# Nanobody variants against an HTH gntR-type domain-containing protein

The starting design was a nanobody (VHH) modelled against a largely helical face of an HTH gntR-type domain-containing protein, which it met with all three CDRs and part of its framework. All structures and effects on binding described here were computed, and none has been tested by experiment.

Target sequence: MNIAWNDSAPIYRQLKDKVVAMMLDGDLKAGEALPSVRQIAAEYQLNPITVSRAYQELADEELVEKRRGLGMYVTEGAREKLLASERDRFLKEEWPLVVERIQRLGLDFQKLVDRADKENK

Starting nanobody: QWQLVESGGGLVQAGGSLRLSCTASGFTFSKLFLGWYRQTAGNEREWVAFILIDGDPDYADSVKGRFTISRDNAKNTVYLQMNSLKPEDTAVYYCAAVSSGDEAGREYWGQGTPVTVSS

Predicted structure:
């Protein structure tokens, strides 16, 4: 796991977001183990209780599950759940802003769709 | 205002036992992730143990099998039972907390309680 920390969000949030990205990208698959809290804390010189918080939030969202004595594991369906959530967020929050800019620029929406289809064929 | 107050430190002979306590106030205790750390003079603070919200613990290799972390949510207290103490366990022991209710991700620290293990 390779993380470039920044000041825009708390460490526990950035760690959680990285794990989510790895699930979406297929780098962490259903049934696979996350690195242990101890491993992450040692690798990035983090407080283990901060790492534990990030992992607990993923478990609360049912993206990982704790297997007693073994660690945290990616749940079945985690990637599909994340994809559904990402699609919903895009359609509700990002797409309306794109539509507003298309209208402000006076662009023809149907021509943009046709252009995109041609480029992606 | 929040507080983390450690107690139970002191002088003990090698092979002996101590029980450290850390009482938290100003938090919703059931939302706390809790850990014990220790520091010797001239060294960086090292992690000793942590306990998850559900009570599941983990330990540094140097203390595993000798130390036990536990929590009592009714008393807002986390404990460190230290058995089979060695002179190498001599340190100032710190309680630390992170709250799931704190979106800023702040780490809270107690003032420390000294433990001395004599040979």

Residues are numbered sequentially along each chain, without an antibody numbering scheme. At the centre, binder F33 and V98 lay against the target helix carrying I49 and R53. Binder Y37, W47 and F50 surrounded target P48, while CDR3 made backbone hydrogen bonds to target R53 and Y12. Binder E107 hydrogen-bonded to target N47 and T50, and binder aspartates formed salt bridges with target K66 and R38.

## The central helix and the CDR3 loop

Candidate 1 combined I53L in CDR2 with S100M in CDR3 and was superior by the score. Binder L53 rested against target Q56, where isoleucine had made no consistent contact. Binder M100 kept the backbone hydrogen bond to target R53 and added packing against target R53, Q56 and E57, probably because its long side chain could lie along their aliphatic portions. Both changes were carried forward.

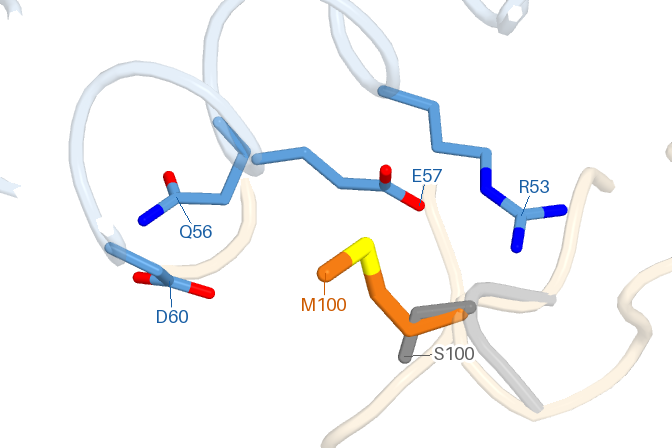
S100M is shown near target R53, Q56 and E57, with the old side chain gray, the new one orange and target residues blue. In every panel, a dashed line is a polar contact in that particular model; the text counts only contacts that most of the models share.

With L34S and E103Y, candidate 2 was far inferior by the score to the best design so far. Binder L34 had only grazed target I49, and binder E103 had bonded to target Y12 through its backbone. The variant could not be placed reliably, and those modest contacts did not explain so large a loss.

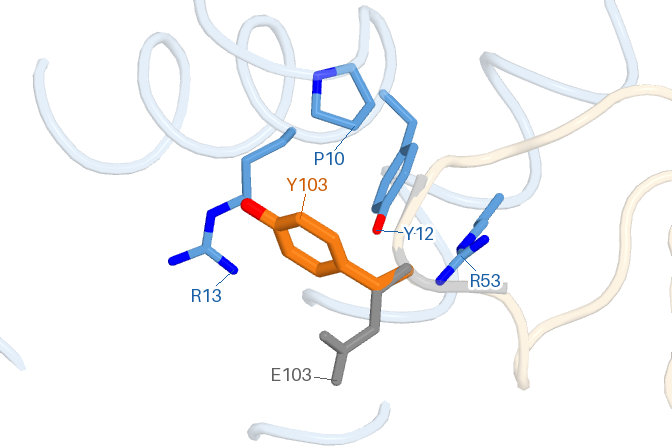
E103Y is shown near target P10, Y12 and R13.

Candidate 3 carried F33V, M100P and A104S, and the modelled interaction got much weaker. No dependable pose emerged. Valine offered less surface than the binder F33 ring, which had spanned target I49, S52, R53 and Q56, and proline may have distorted the CDR3 backbone beside target R53. Binder A104 had been peripheral.

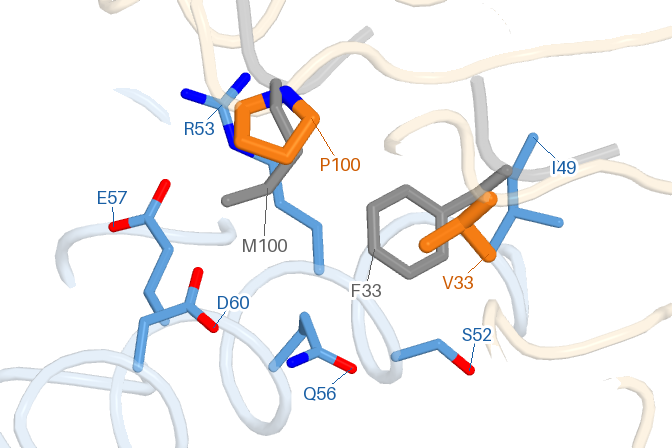
F33V and M100P are shown along target I49, R53, Q56 and E57.

E103S, A104N and G105A made candidate 4 far inferior by the score. Binder S103 lost the backbone hydrogen bond to target Y12, and binder N104 found no lasting partner. Binder A105 packed against target P10 and Y12, but replacing glycine may have restricted a backbone shape the loop needed.

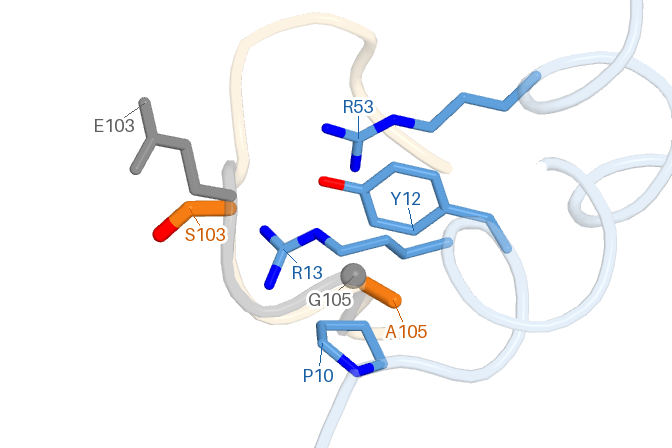
E103S and G105A are shown beside target P10, Y12 and R13.

## The hydrophobic patch around target P48 and I49

Candidate 5, with F50T and D102E, scored about level with the best design so far and was not kept. Binder F50 had covered target V37, P48 and I49, whereas threonine reached only the last. Binder E102 retained the backbone bond to target R53. Some packing elsewhere also disappeared, so the contacts did not explain the tie.

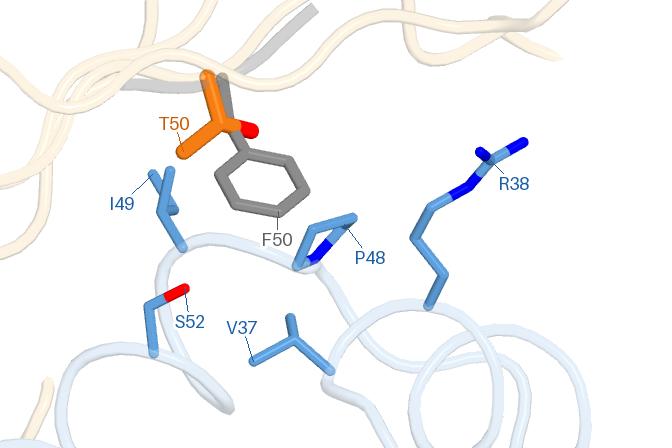
F50T is shown with target V37, P48 and I49.

The modelled interaction became much weaker in candidate 6, which paired F50M with V98L. Methionine met the same target residues as the ring had, and binder L98 added target T50 to its contacts with target I49 and R53. The larger leucine may have crowded the helix, although neither change was tested alone.

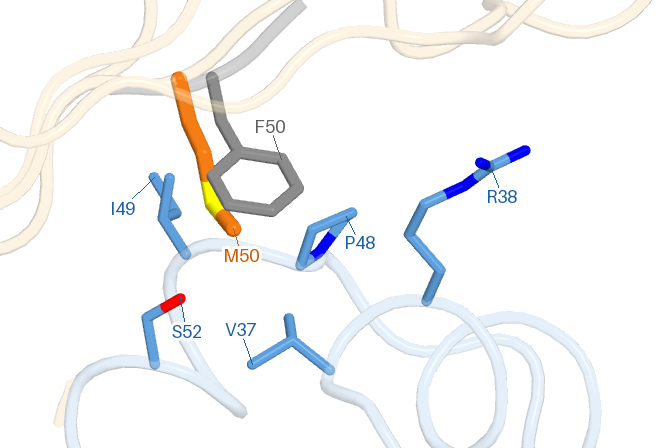
F50M is shown facing target V37, P48 and I49.

Candidate 7 introduced F33Q and D102F and was far inferior by the score. Its placement was uncertain. A polar amide probably suited target I49 less well than the ring had, while the new phenylalanine added hydrophobic bulk where binder D102 had bonded to target R53 only through its backbone.

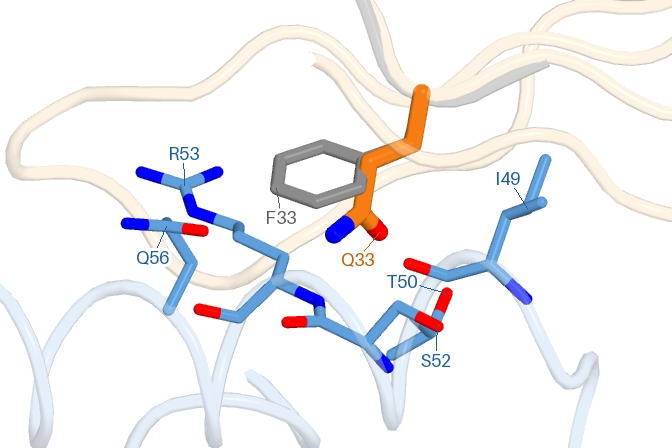
F33Q is overlaid on the earlier design's pose, with target I49, S52, R53 and Q56.

V98D and M100S, in candidate 8, weakened the modelled interaction greatly. Binder D98 gained a hydrogen bond to target T50 and a salt bridge to target R53, but the methionine's packing was gone. Binder F33 also left target I49, and binder Y37 lost its hydrogen bond to target N47. The new bonds may not have repaid the cost of burying a charge.

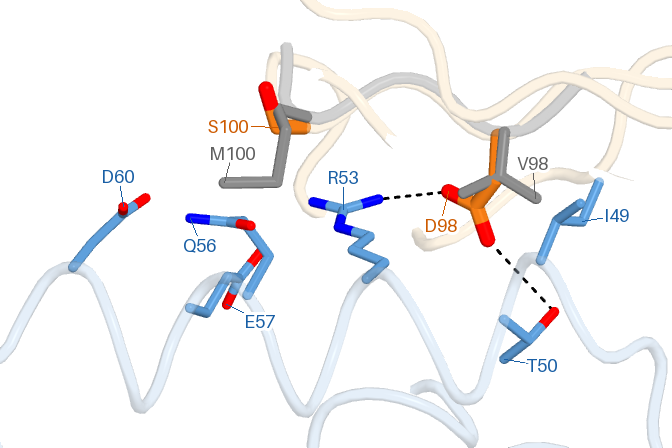
V98D and M100S are shown with target I49, T50, R53 and E57.

Candidate 9 combined F33P, V98A and E107D and was far inferior by the score. No trustworthy complex was predicted. Two side chains covering target I49 had shrunk, proline may have bent CDR1, and aspartate had less reach than the glutamate that had bonded to target T50.

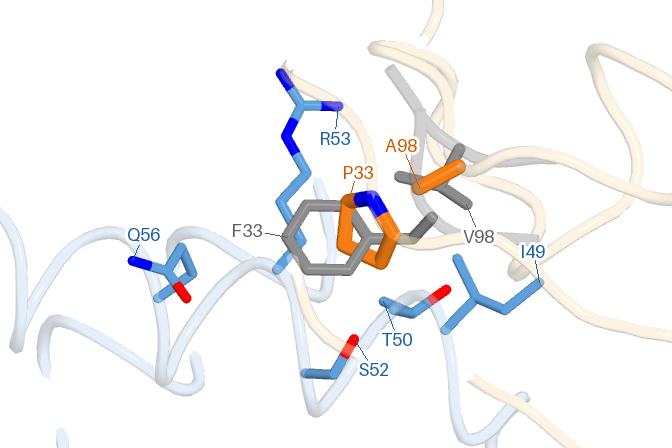
F33P and V98A are shown against target I49, S52 and R53.

Candidate 10 combined F33I, V98A and A104S, and the modelled interaction got stronger. Binder I33 still covered target I49, S52 and R53 but no longer Q56. Binder A98 touched only target I49, and binder S104 stayed peripheral. With other contacts lost too, the gain had no clear explanation, although isoleucine did preserve a sizeable hydrophobic group against the helix. All three changes were carried forward.

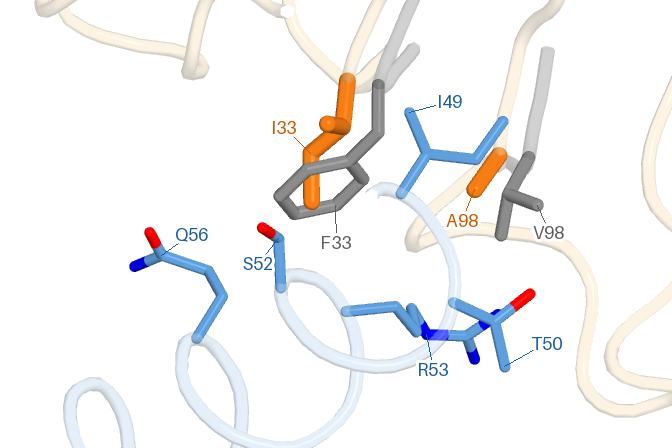
F33I and V98A are shown against target I49, S52, R53 and Q56.

## The flanks at target K66 and Y12

With D56E, D102Q and E107N, candidate 11 was far inferior by the score to the best design so far. Binder E56 kept the salt bridge to target K66 but lost target R68. Binder N107 still bonded to target T50 but no longer to target N47. Binder Q102 preserved its backbone bond, while others along CDR3 shifted. The lost contacts with target R68 and N47 may have contributed.

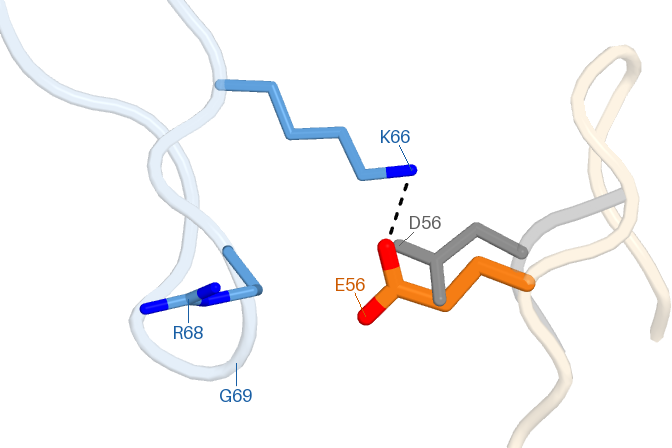
D56E is shown beside target K66, R68 and G69.

Candidate 12 brought F50L, E103T and G105N, and its modelled interaction was weaker. Binder L50 held target P48 but not V37, and binder T103 lost the backbone bond to target Y12. Binder N105 made its own hydrogen bond to that tyrosine, yet binder A98 and S99 lost contacts with the central helix, suggesting a displaced loop.

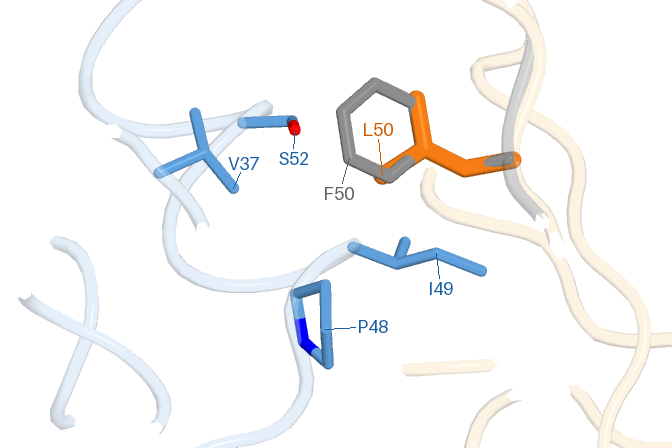
F50L is shown with target V37, P48 and I49.

S99T and G105Y left candidate 13 far inferior by the score. It had no reliable pose. Tyrosine may have been too large for the glycine's place near target P10 and Y12, and branched threonine could have disturbed the backbone bond from binder position 99 to target R53.

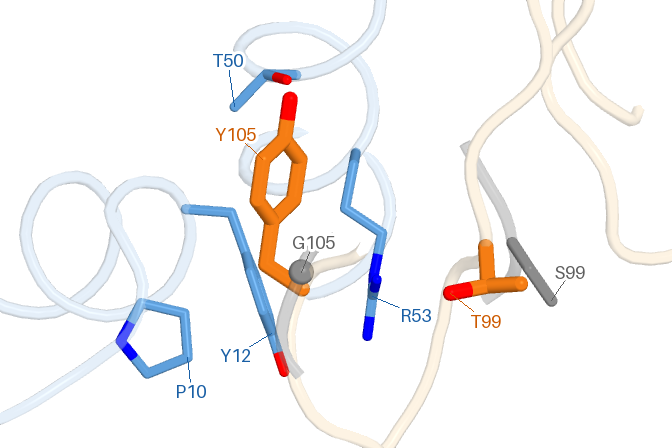
G105Y and S99T are overlaid on the earlier design's pose, with target P10, Y12 and R53.

In candidate 14, L53Y and D58W made the modelled interaction much weaker. Binder L53 had leaned on target Q56, and binder D58 had sat at the edge of target R38. Two bulky rings may have overfilled the space along CDR2, but the pose was too uncertain to tell.

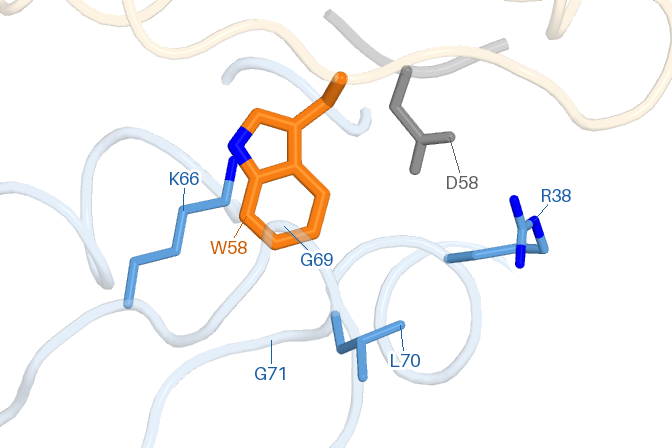
D58W is shown near target R38, K66 and L70.

## The basic residues facing CDR2 and the helix beneath CDR3

Candidate 15 paired L52D with A98V and was superior by the score. Binder L52 had only brushed the target, whereas aspartate formed a salt bridge with target K66. Restoring valine at binder position 98 recovered packing on target R53, and binder F50 extended its contacts to target I49 and S52. Charge pairing and closer packing could both have helped, and both changes were kept.

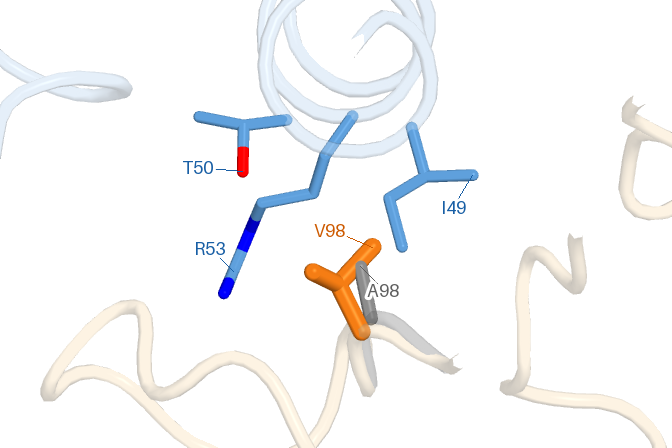
A98V is shown with target I49, T50 and R53.

D56E and Y59R left the modelled interaction essentially unchanged in candidate 16, and neither was kept. Binder E56 retained the salt bridge to target R68 and traded the one with target K66 for a hydrogen bond to the backbone of target G69, possibly an even exchange. Binder R59, like the tyrosine, hardly reached target R38.

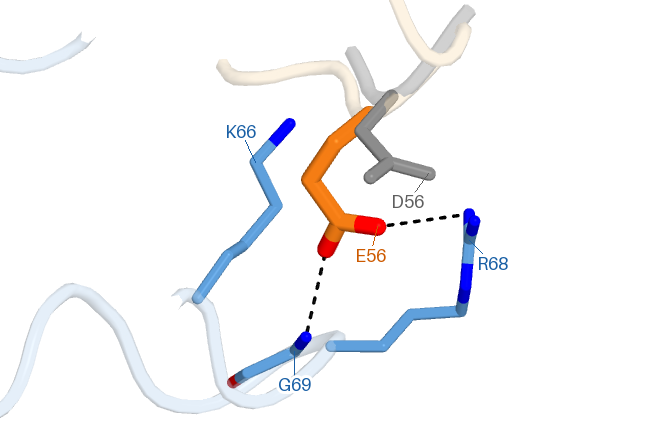
D56E is shown among target K66, R68 and G69.

Candidate 17 returned two positions to their starting residues through I33F and D52L and was inferior by the score. The ring regained target Q56, and binder Y37 regained its hydrogen bond to target N47. However, binder L52 could not form the salt bridge to target K66, and binder F50 and E107 each lost a contact. This supported binder I33 and D52 as a pair without separating their effects.

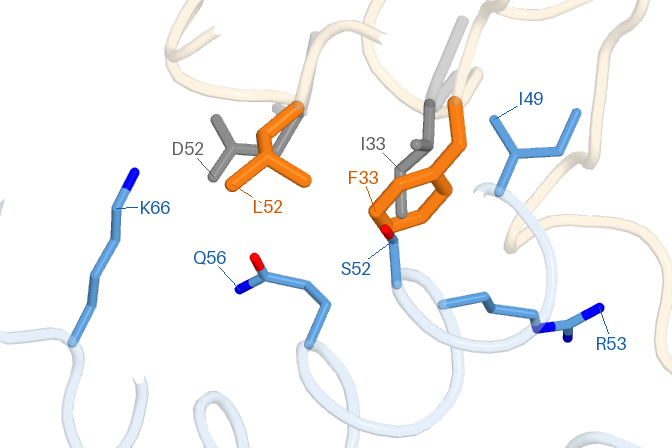
I33F and D52L are shown with target I49, R53, Q56 and K66.

With D58K and V98R, the modelled interaction of candidate 18 got much weaker. Binder K58 lost contact with target R38, as did binder W47. Binder R98 added a hydrogen bond to target T50, but binder M100 lost its backbone bond to target R53. Both changes placed positive charge near target arginines, so repulsion and crowding were plausible causes.

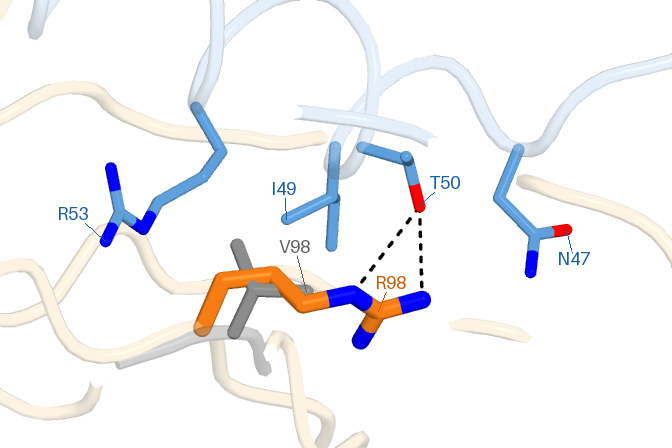
V98R is shown beside target I49, T50 and R53.

Candidate 19 carried D52S and G105I and was far inferior by the score. Binder S52 made a hydrogen bond to target K66 in place of the salt bridge. Binder I105 packed against target P10, I11 and Y12, and binder D54 gained bonds to target R68. However, binder Y37 left target P48 and binder M100 lost its backbone bond to target R53, suggesting that gains at the edges came at the centre's expense.

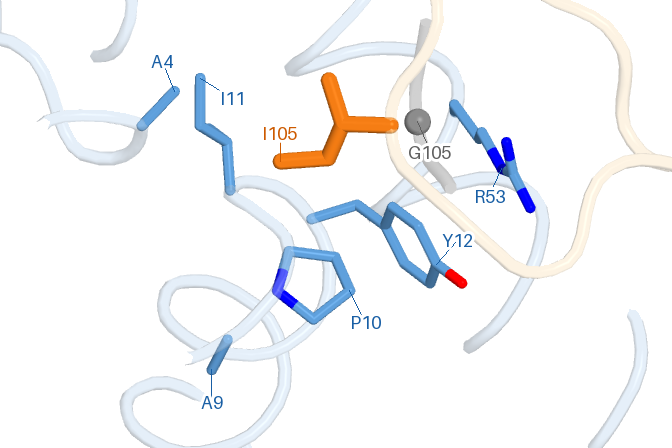
G105I is shown against target P10, I11 and Y12.

## The whole interface

Candidate 15 was the best design overall and far superior to the start by the score. It differed from the start by F33I, L52D, I53L, S100M and A104S, and its interface was predicted with confidence.

Final nanobody: QWQLVESGGGLVQAGGSLRLSCTASGFTFSKLILGWYRQTAGNEREWVAFIDLDGDPDYADSVKGRFTISRDNAKNTVYLQMNSLKPEDTAVYYCAAVSMGDESGREYWGQGTPVTVSS

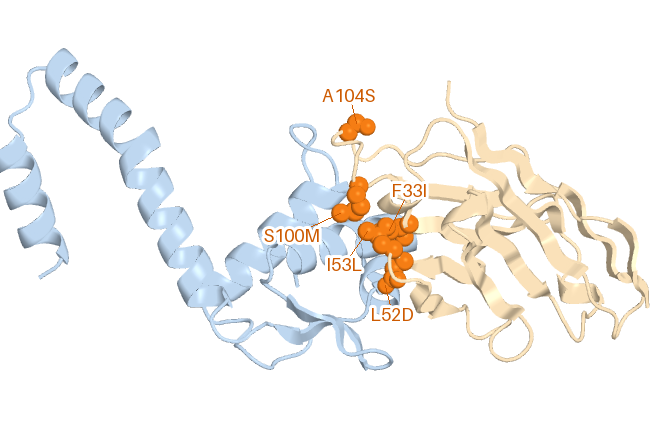
The final complex is shown with the target pale blue, the binder pale orange and side chains that differ from the start as orange spheres.

The predictions favored a hydrophobic centre over target P48, I49 and the stem of R53: isoleucine at binder position 33 and a small nonpolar side chain at 98, supported by binder Y37, W47 and F50, although threonine was tolerated at 50. Binder L53 and M100 extended that packing toward target Q56. Around it, they favored acidic residues at binder positions 52, 54, 56, 58 and 61, facing target K66, R68 and R38. The best designs also kept binder E107 beside target N47 and T50, and the CDR3 backbone bonds to target R53 and Y12.

Because changes always came in groups, the cautions are inferences. The predictions disfavored variants with a small or polar residue at binder position 33, extra bulk or charge at 98, proline at 33 or 100, lysine or tryptophan at 58, or any tested replacement of binder G105 or E107.